Side-chain substitutions in a minibinder against a peptidase C51 domain-containing protein

The target is a peptidase C51 domain-containing protein from Bacteroidota.

Target sequence: MKGQKIIDVAFKEVGTTESPKNSNQTKYGKWFGFNGVAWCAIFCSWVYAHAGLKLPKIGFYKGFAGCQTAVAHFKKTGEVTKKPQVGDLVFFDWNKDGRYDHVGIFNGWKSKAQGLFYTIEGNTSVSNQSNGGAVMNRVRSINVALFVHPKILD

Starting binder sequence: NRSPAEQKEQRRREANRVFDKAFAAMERAYVRLVEGGTGESERRFERLKRRFMRAYERMMREQ

Predicted complex (target, then binder):
Amino acid sequence: MKGQKIIDVAFKEVGTTESPKNSNQTKYGKWFGFNGVAWCAIFCSWVYAHAGLKLPKIGFYKGFAGCQTAVAHFKKTGEVTKKPQVGDLVFFDWNKDGRYDHVGIFNGWKSKAQGLFYTIEGNTSVSNQSNGGAVMNRVRSINVALFVHPKILD
Amino acid sequence: NRSPAEQKEQRRREANRVFDKAFAAMERAYVRLVEGGTGESERRFERLKRRFMRAYERMMREQ
Repeated sequence: MKGQKIIDVAFKEVGTTESPKNSNQTKYGKWFGFNGVAWCAIFCSWVYAHAGLKLPKIGFYKGFAGCQTAVAHFKKTGEVTKKPQVGDLVFFDWNKDGRYDHVGIFNGWKSKAQGLFYTIEGNTSVSNQSNGGAVMNRVRSINVALFVHPKILD
Repeated sequence: NRSPAEQKEQRRREANRVFDKAFAAMERAYVRLVEGGTGESERRFERLKRRFMRAYERMMREQ
């Protein structure tokens, strides 16, 4: 199952932090070619690549480094879904203003009735939803989420 | 006058601001290209990507 492989790769990374602290410097940024920058999108690109899945070139060879480019791409290709599967991408629009601020990897429902689901995310923390310096498991709400099932998972 | 450390911190913050703007501009150009761009849209995206790359290099120098 390609989606489970993505989650297995991401889960091994839980607990990874920036070095130095608050530097945005990580192995993910080093791998992508942009170290020292916000890395939630870069983390997702890293995970997919290390699960053996090549994301399309979304402005960059290794996938995407930003949420706006990825959302525009996946909307154009018809890969947005309301029925996420394990390993899918989830983009967050915290202010509901059409600008996507953060991205993670879907890891199943906590409560479908309440619209709550699990993720694995880079560059997050308990105290900062969008920039916290770690790879973490999180619980998120469908109220701010856009799900993407990349065709490479089929 | 500001100390050398304070001057470096000011340059770092300015480089970060320039990078953020260049990244956003590149993203907007990519969105336009995807939504039905032309050869001009492709040239614009490539120019803004180069500008972004220079802003990144500046930001890394100021770390």

All structures and outcomes described here are computed predictions, untested by experiment.

1. Tyr56His lowers the binder's predicted affinity. Tyr56, on the binder's second helix, rests against target Phe34, Asn35 and Val37 and hydrogen-bonds to the Asn35 backbone. The mutant cannot be placed reliably on the target, perhaps because this design depends on the larger ring's coverage. The starting design is retained.

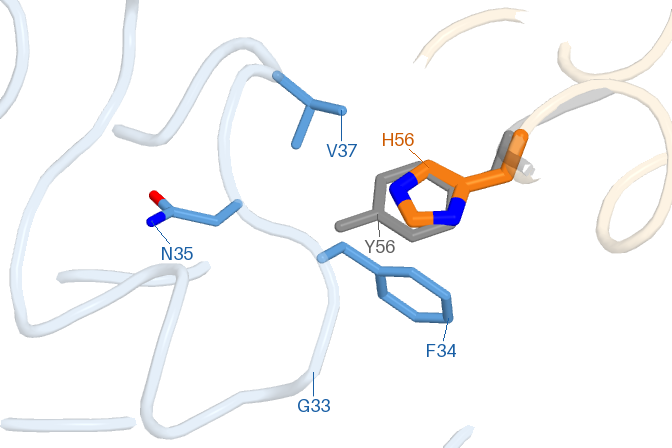
Tyr56His is overlaid on the earlier pose near target Phe34, Asn35 and Val37, with the old side chain gray, the new one orange and target residues blue. The close-ups each come from a single predicted structure, whose polar contacts are dashed; a bond that most other predictions lack is treated as absent in the text.

2. The Lys49Phe mutant is predicted to perform better than the starting design. On the second helix, Lys49 hydrogen-bonds to the backbone of target Gly59 and touches Phe60. Phenylalanine gives up that bond but lies against both residues, suggesting that this loop suits a nonpolar ring. Binder Phe19 gains contact with target Phe34, while binder Met26 and Met53 lose Phe60 and Phe34, respectively. The substitution is carried forward.

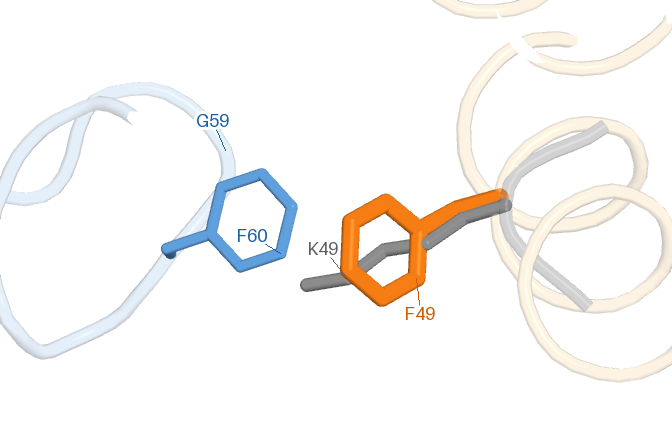
Lys49Phe is shown with target Gly59 and Phe60.

3. With Phe23Lys, the binder is a far weaker predicted hit than the best design so far. Phe23, on the first helix, meets target Phe34, whereas the mutant has no dependable binding mode. A charged, flexible chain is probably a poor partner for that aromatic ring.

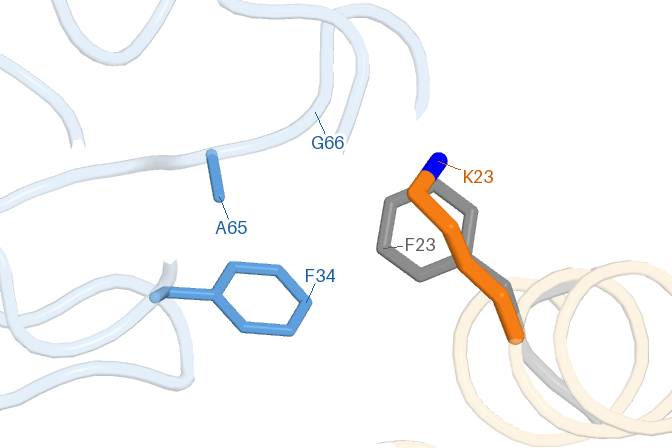
Phe23Lys is shown with target Phe34, Ala65 and Gly66.

4. Following Phe45Thr, modelled binding is greatly reduced. Phe45, on the second helix, only grazes target Gly59, yet its replacement leaves the binder's placement uncertain. So light a contact does not explain the loss, though threonine's low helix propensity may contribute.

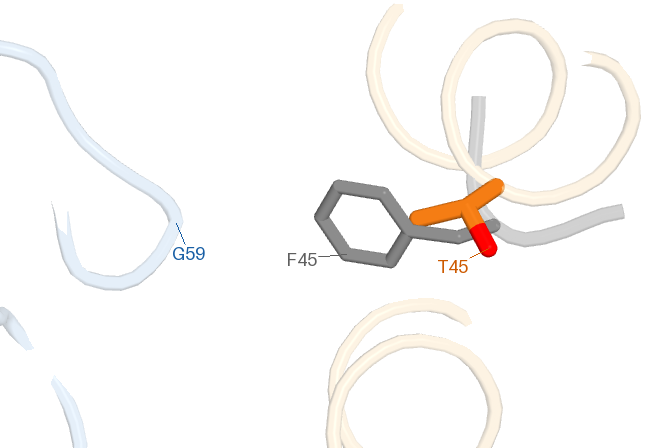
Phe45Thr is shown with target Gly59.

5. For Glu27Leu, the computed verdict is a large loss. Glu27, on the first helix, lies against Gln68 and Thr69 of a target helix, and no convincing complex emerges with leucine. These polar neighbors may favor a carboxylate over a hydrocarbon.

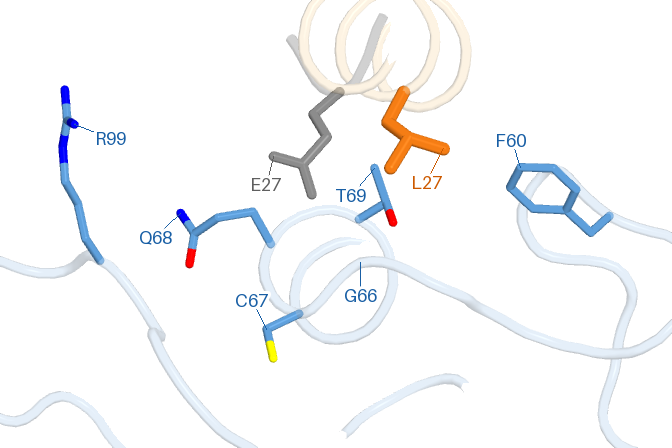
Glu27Leu is shown with target Gly66, Gln68, Thr69 and Arg99.

6. Met59Asn sharply lowers predicted affinity. Met59, late in the binder's second helix, merely brushes target Gly36 and Val37, but the mutant finds no reliable position. The contacts offer little explanation; asparagine may weaken the helix.

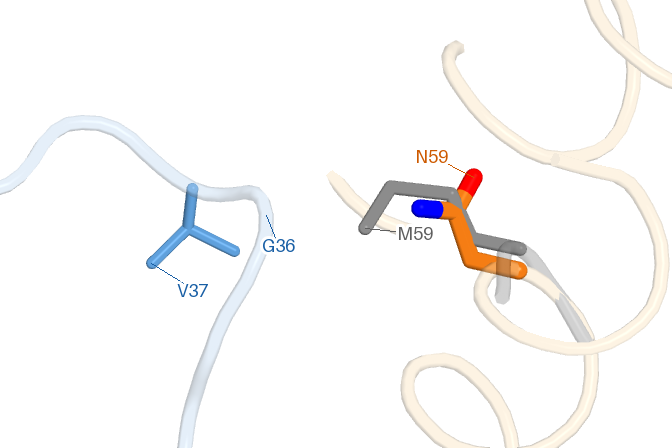
Met59Asn is shown with target Gly36 and Val37.

7. The Val31Phe mutant is expected to perform far worse than the best design so far. Val31, on the first helix, sits against target Ala72, and with phenylalanine the docking becomes uncertain. There is plausibly too little room for a ring against the target helix.

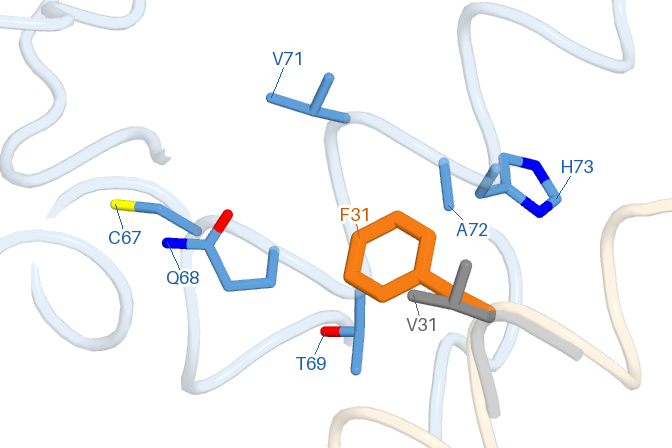
Val31Phe is overlaid on the earlier pose near target Gln68, Thr69 and Ala72.

8. With Glu27His, the binder is a much weaker predicted hit. Glutamate's contacts with target Gln68 and Thr69 again give way to an ill-defined complex. Since histidine and leucine both fare badly, polarity alone seems insufficient, and glutamate's charge or reach may matter.

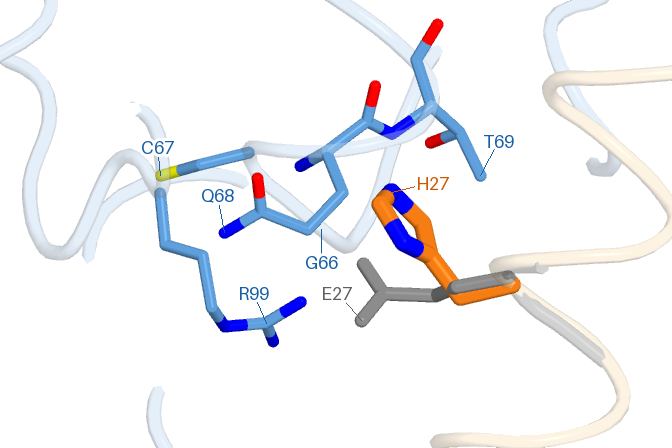
Glu27His is overlaid on the earlier pose near target Gln68, Thr69 and Arg99.

9. Following Tyr30Asn/Phe52Leu, predicted binding falls steeply. Tyr30, on the first helix, contacts target Ile58 and Thr69, while Phe52, on the second, contacts target Phe34 and Phe60. Without the two rings, no trustworthy arrangement is found. Lost packing is a likely cause, but this mutant cannot apportion it between the substitutions.

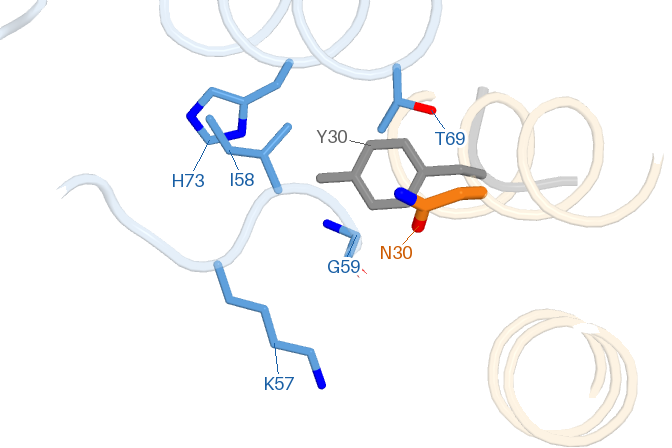
Tyr30Asn is shown with target Ile58, Gly59, Thr69 and His73.

10. For Tyr30Leu/Gln63His, the computed verdict is a heavy loss. Binder Tyr30 touches target Ile58 and Thr69, whereas the terminal Gln63 has no lasting partner, and the mutant's placement is unresolved. Removal of the ring is the likelier cause, although it is not tested alone.

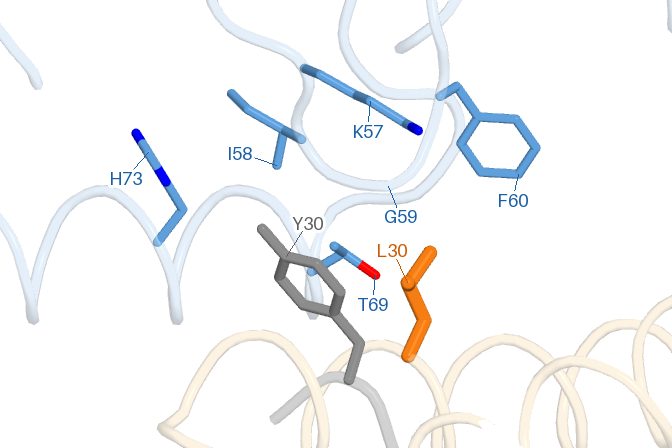
Tyr30Leu is shown with target Ile58, Gly59, Phe60 and Thr69.

11. Tyr30Phe lowers predicted affinity. The ring keeps target Ile58 and Thr69 and adds Gly59, while target Phe34 gains binder Met53 and loses binder Phe19. These contacts do not readily explain the decline. The tyrosine hydroxyl appears useful, although no hydrogen bond to the target is evident. Lys49Phe remains the only substitution retained.

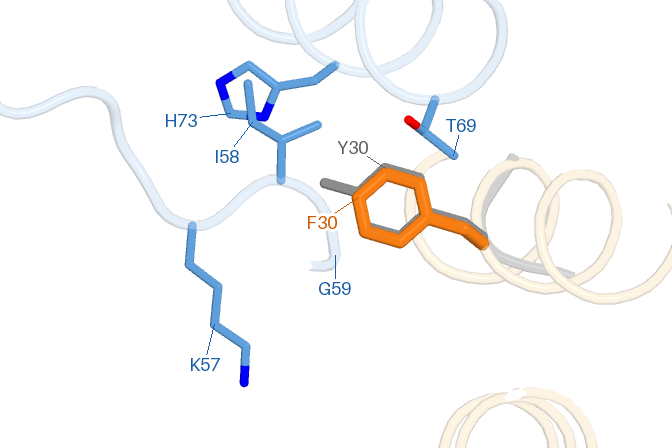
Tyr30Phe is shown with target Ile58, Gly59, Thr69 and His73.

12. The Leu48Ala mutant is predicted to outperform the best design so far. Neither residue at this second-helix position makes persistent contact with the target, but binder Phe23 gains target Gly66 and binder Met26 regains target Phe60. The benefit is presumably indirect, with the small, helix-favoring alanine adjusting how the binder sits. It is carried forward.

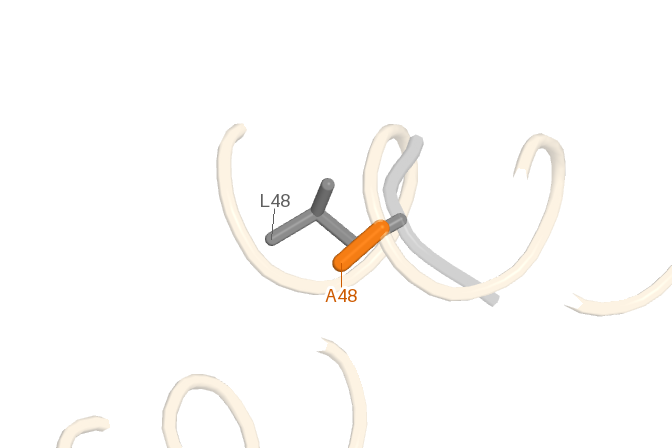
Leu48Ala is shown with no target residue near enough to draw.

13. With Phe19Trp/Phe49Tyr, the binder is a far weaker predicted hit. Phe19, on the first helix, covers target Phe34 and Val37, and binder Phe49 meets target Phe60; the mutant cannot be positioned with confidence. Either the bulkier indole or the added hydroxyl could disturb this nonpolar packing.

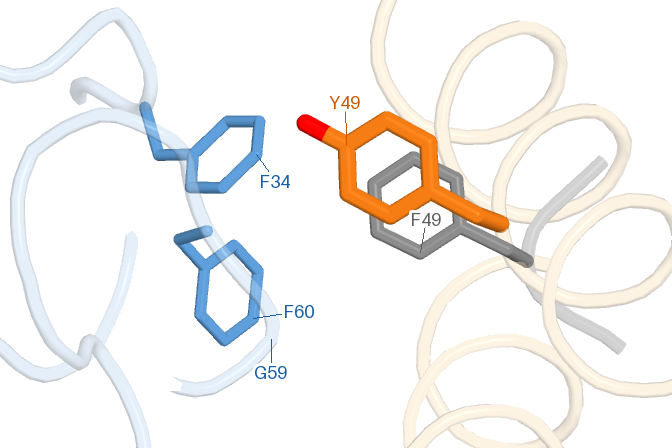
Phe49Tyr is shown with target Phe34, Gly59 and Phe60.

14. Following Phe23Ile/Phe52Trp, modelled binding is severely reduced. Binder Phe23 contacts target Phe34 and Gly66, and binder Phe52 contacts target Phe34 and Phe60, but the mutant yields no credible complex. Isoleucine may cover too little or tryptophan may crowd the site; their effects are not separated.

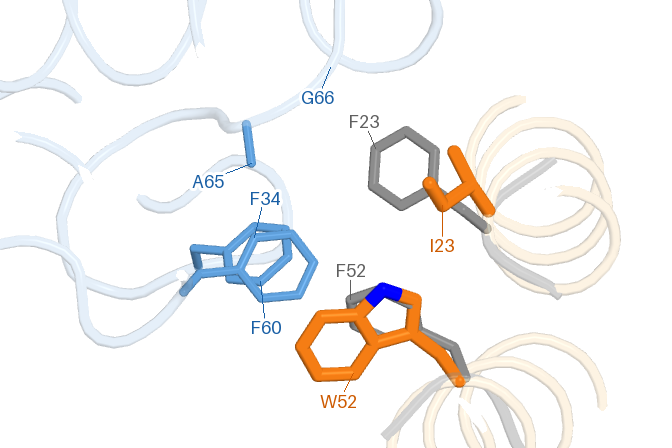
Phe23Ile/Phe52Trp is overlaid on the earlier pose near target Phe34, Phe60 and Gly66.

15. For Phe52Leu, the computed verdict is a large gain. Leucine keeps target Phe34 and releases Phe60, while binder Met26 moves from target Phe60 to Thr69. A smaller nonpolar residue may let the helices settle more favorably. This points to Tyr30Asn as the liability in mutant 9, although that design also lacks Ala48. Leu52 is carried forward.

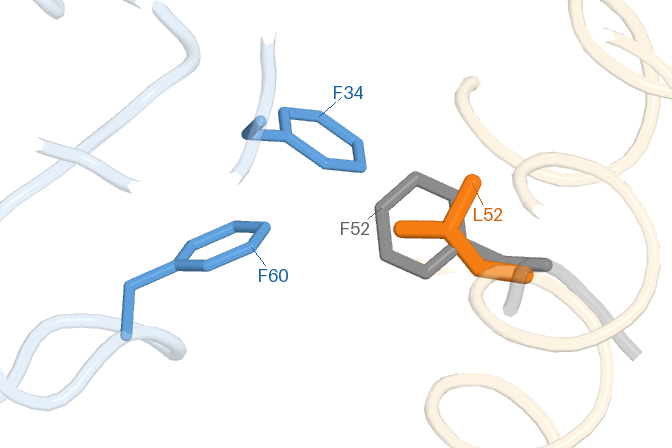
Phe52Leu is shown with target Phe34 and Phe60.

16. Gly36Glu/Tyr56His raises predicted affinity. Binder position 36, on the first helix, has no stable target contact before or after. His56 keeps target Phe34 and the hydrogen bond to the Asn35 backbone, but loses tyrosine's packing against Asn35 and Val37. Binder Met60 gains target Asn35, and binder Val31 loses target Ala72. Since Tyr56His alone is unfavorable in mutant 1, the gain may reflect helix stabilization by glutamate or a setting altered by the intervening substitutions. Neither change can be credited separately, and both are kept.

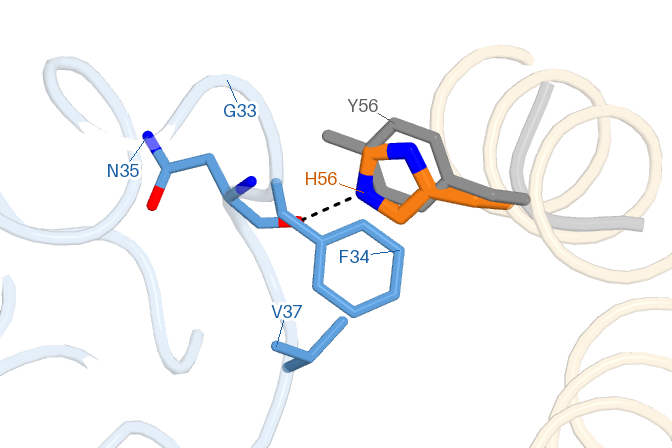
Tyr56His is shown with target Gly33, Phe34, Asn35 and Val37.

17. The Phe49His mutant is expected to perform far worse than the best design so far. Binder Phe49 lies against target Gly59 and Phe60, and histidine leaves the binding mode undetermined. Its small polar ring may lack the nonpolar surface offered by phenylalanine, or even by lysine's long stem.

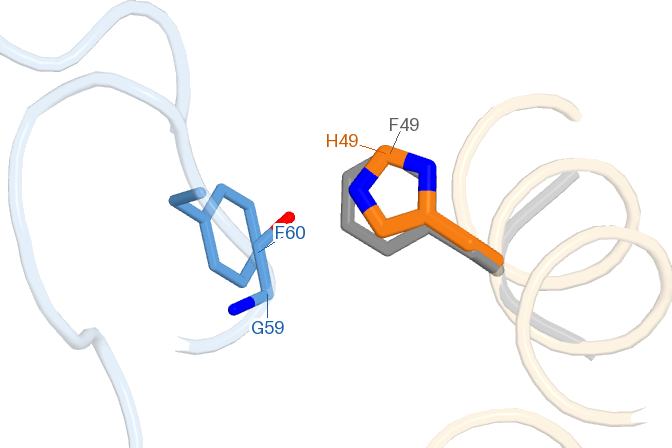
Phe49His is overlaid on the earlier pose near target Gly59 and Phe60.

The best design overall is mutant 16, carrying Gly36Glu/Leu48Ala/Lys49Phe/Phe52Leu/Tyr56His. It is predicted to bind far better than the starting design, through a confidently modelled interface.

Final binder sequence: NRSPAEQKEQRRREANRVFDKAFAAMERAYVRLVEEGTGESERRFERAFRRLMRAHERMMREQ

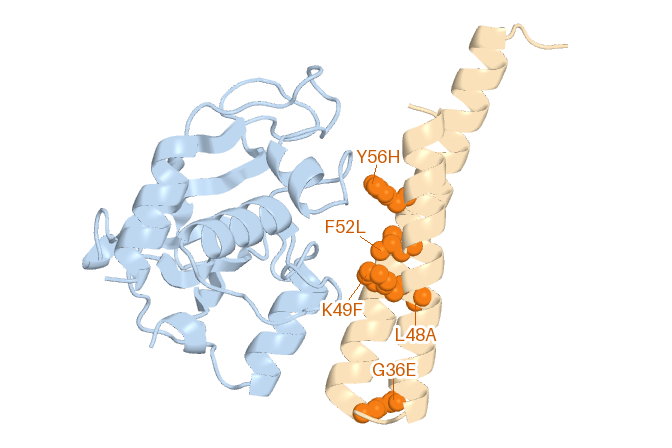
The final complex is shown with the target pale blue, the binder pale orange and the side chains that differ from the start as orange spheres.

The predictions favor a largely nonpolar face covering the target's loops at Phe34, Val37 and Ile58 to Phe60. On the binder, this means phenylalanine at 19, 23, 45 and 49, tyrosine at 30, and leucine in preference to phenylalanine at 52, with Met53 also meeting target Phe34. Two polar residues, binder Glu27 and His56, hydrogen-bond to the target backbone at Gln68 and Asn35, respectively, although histidine is favored only alongside the other retained substitutions. Binder Met26, Val34 and Met60 complete the packing, and alanine is preferred at 48, outside the direct interface.

The predictions disfavor lysine at binder position 23, leucine or histidine at 27, loss of the hydroxyl at 30, a bulky ring at 31 and histidine at 49. They also argue against small polar replacements for Phe45 and Met59, whose light contacts understate their apparent importance.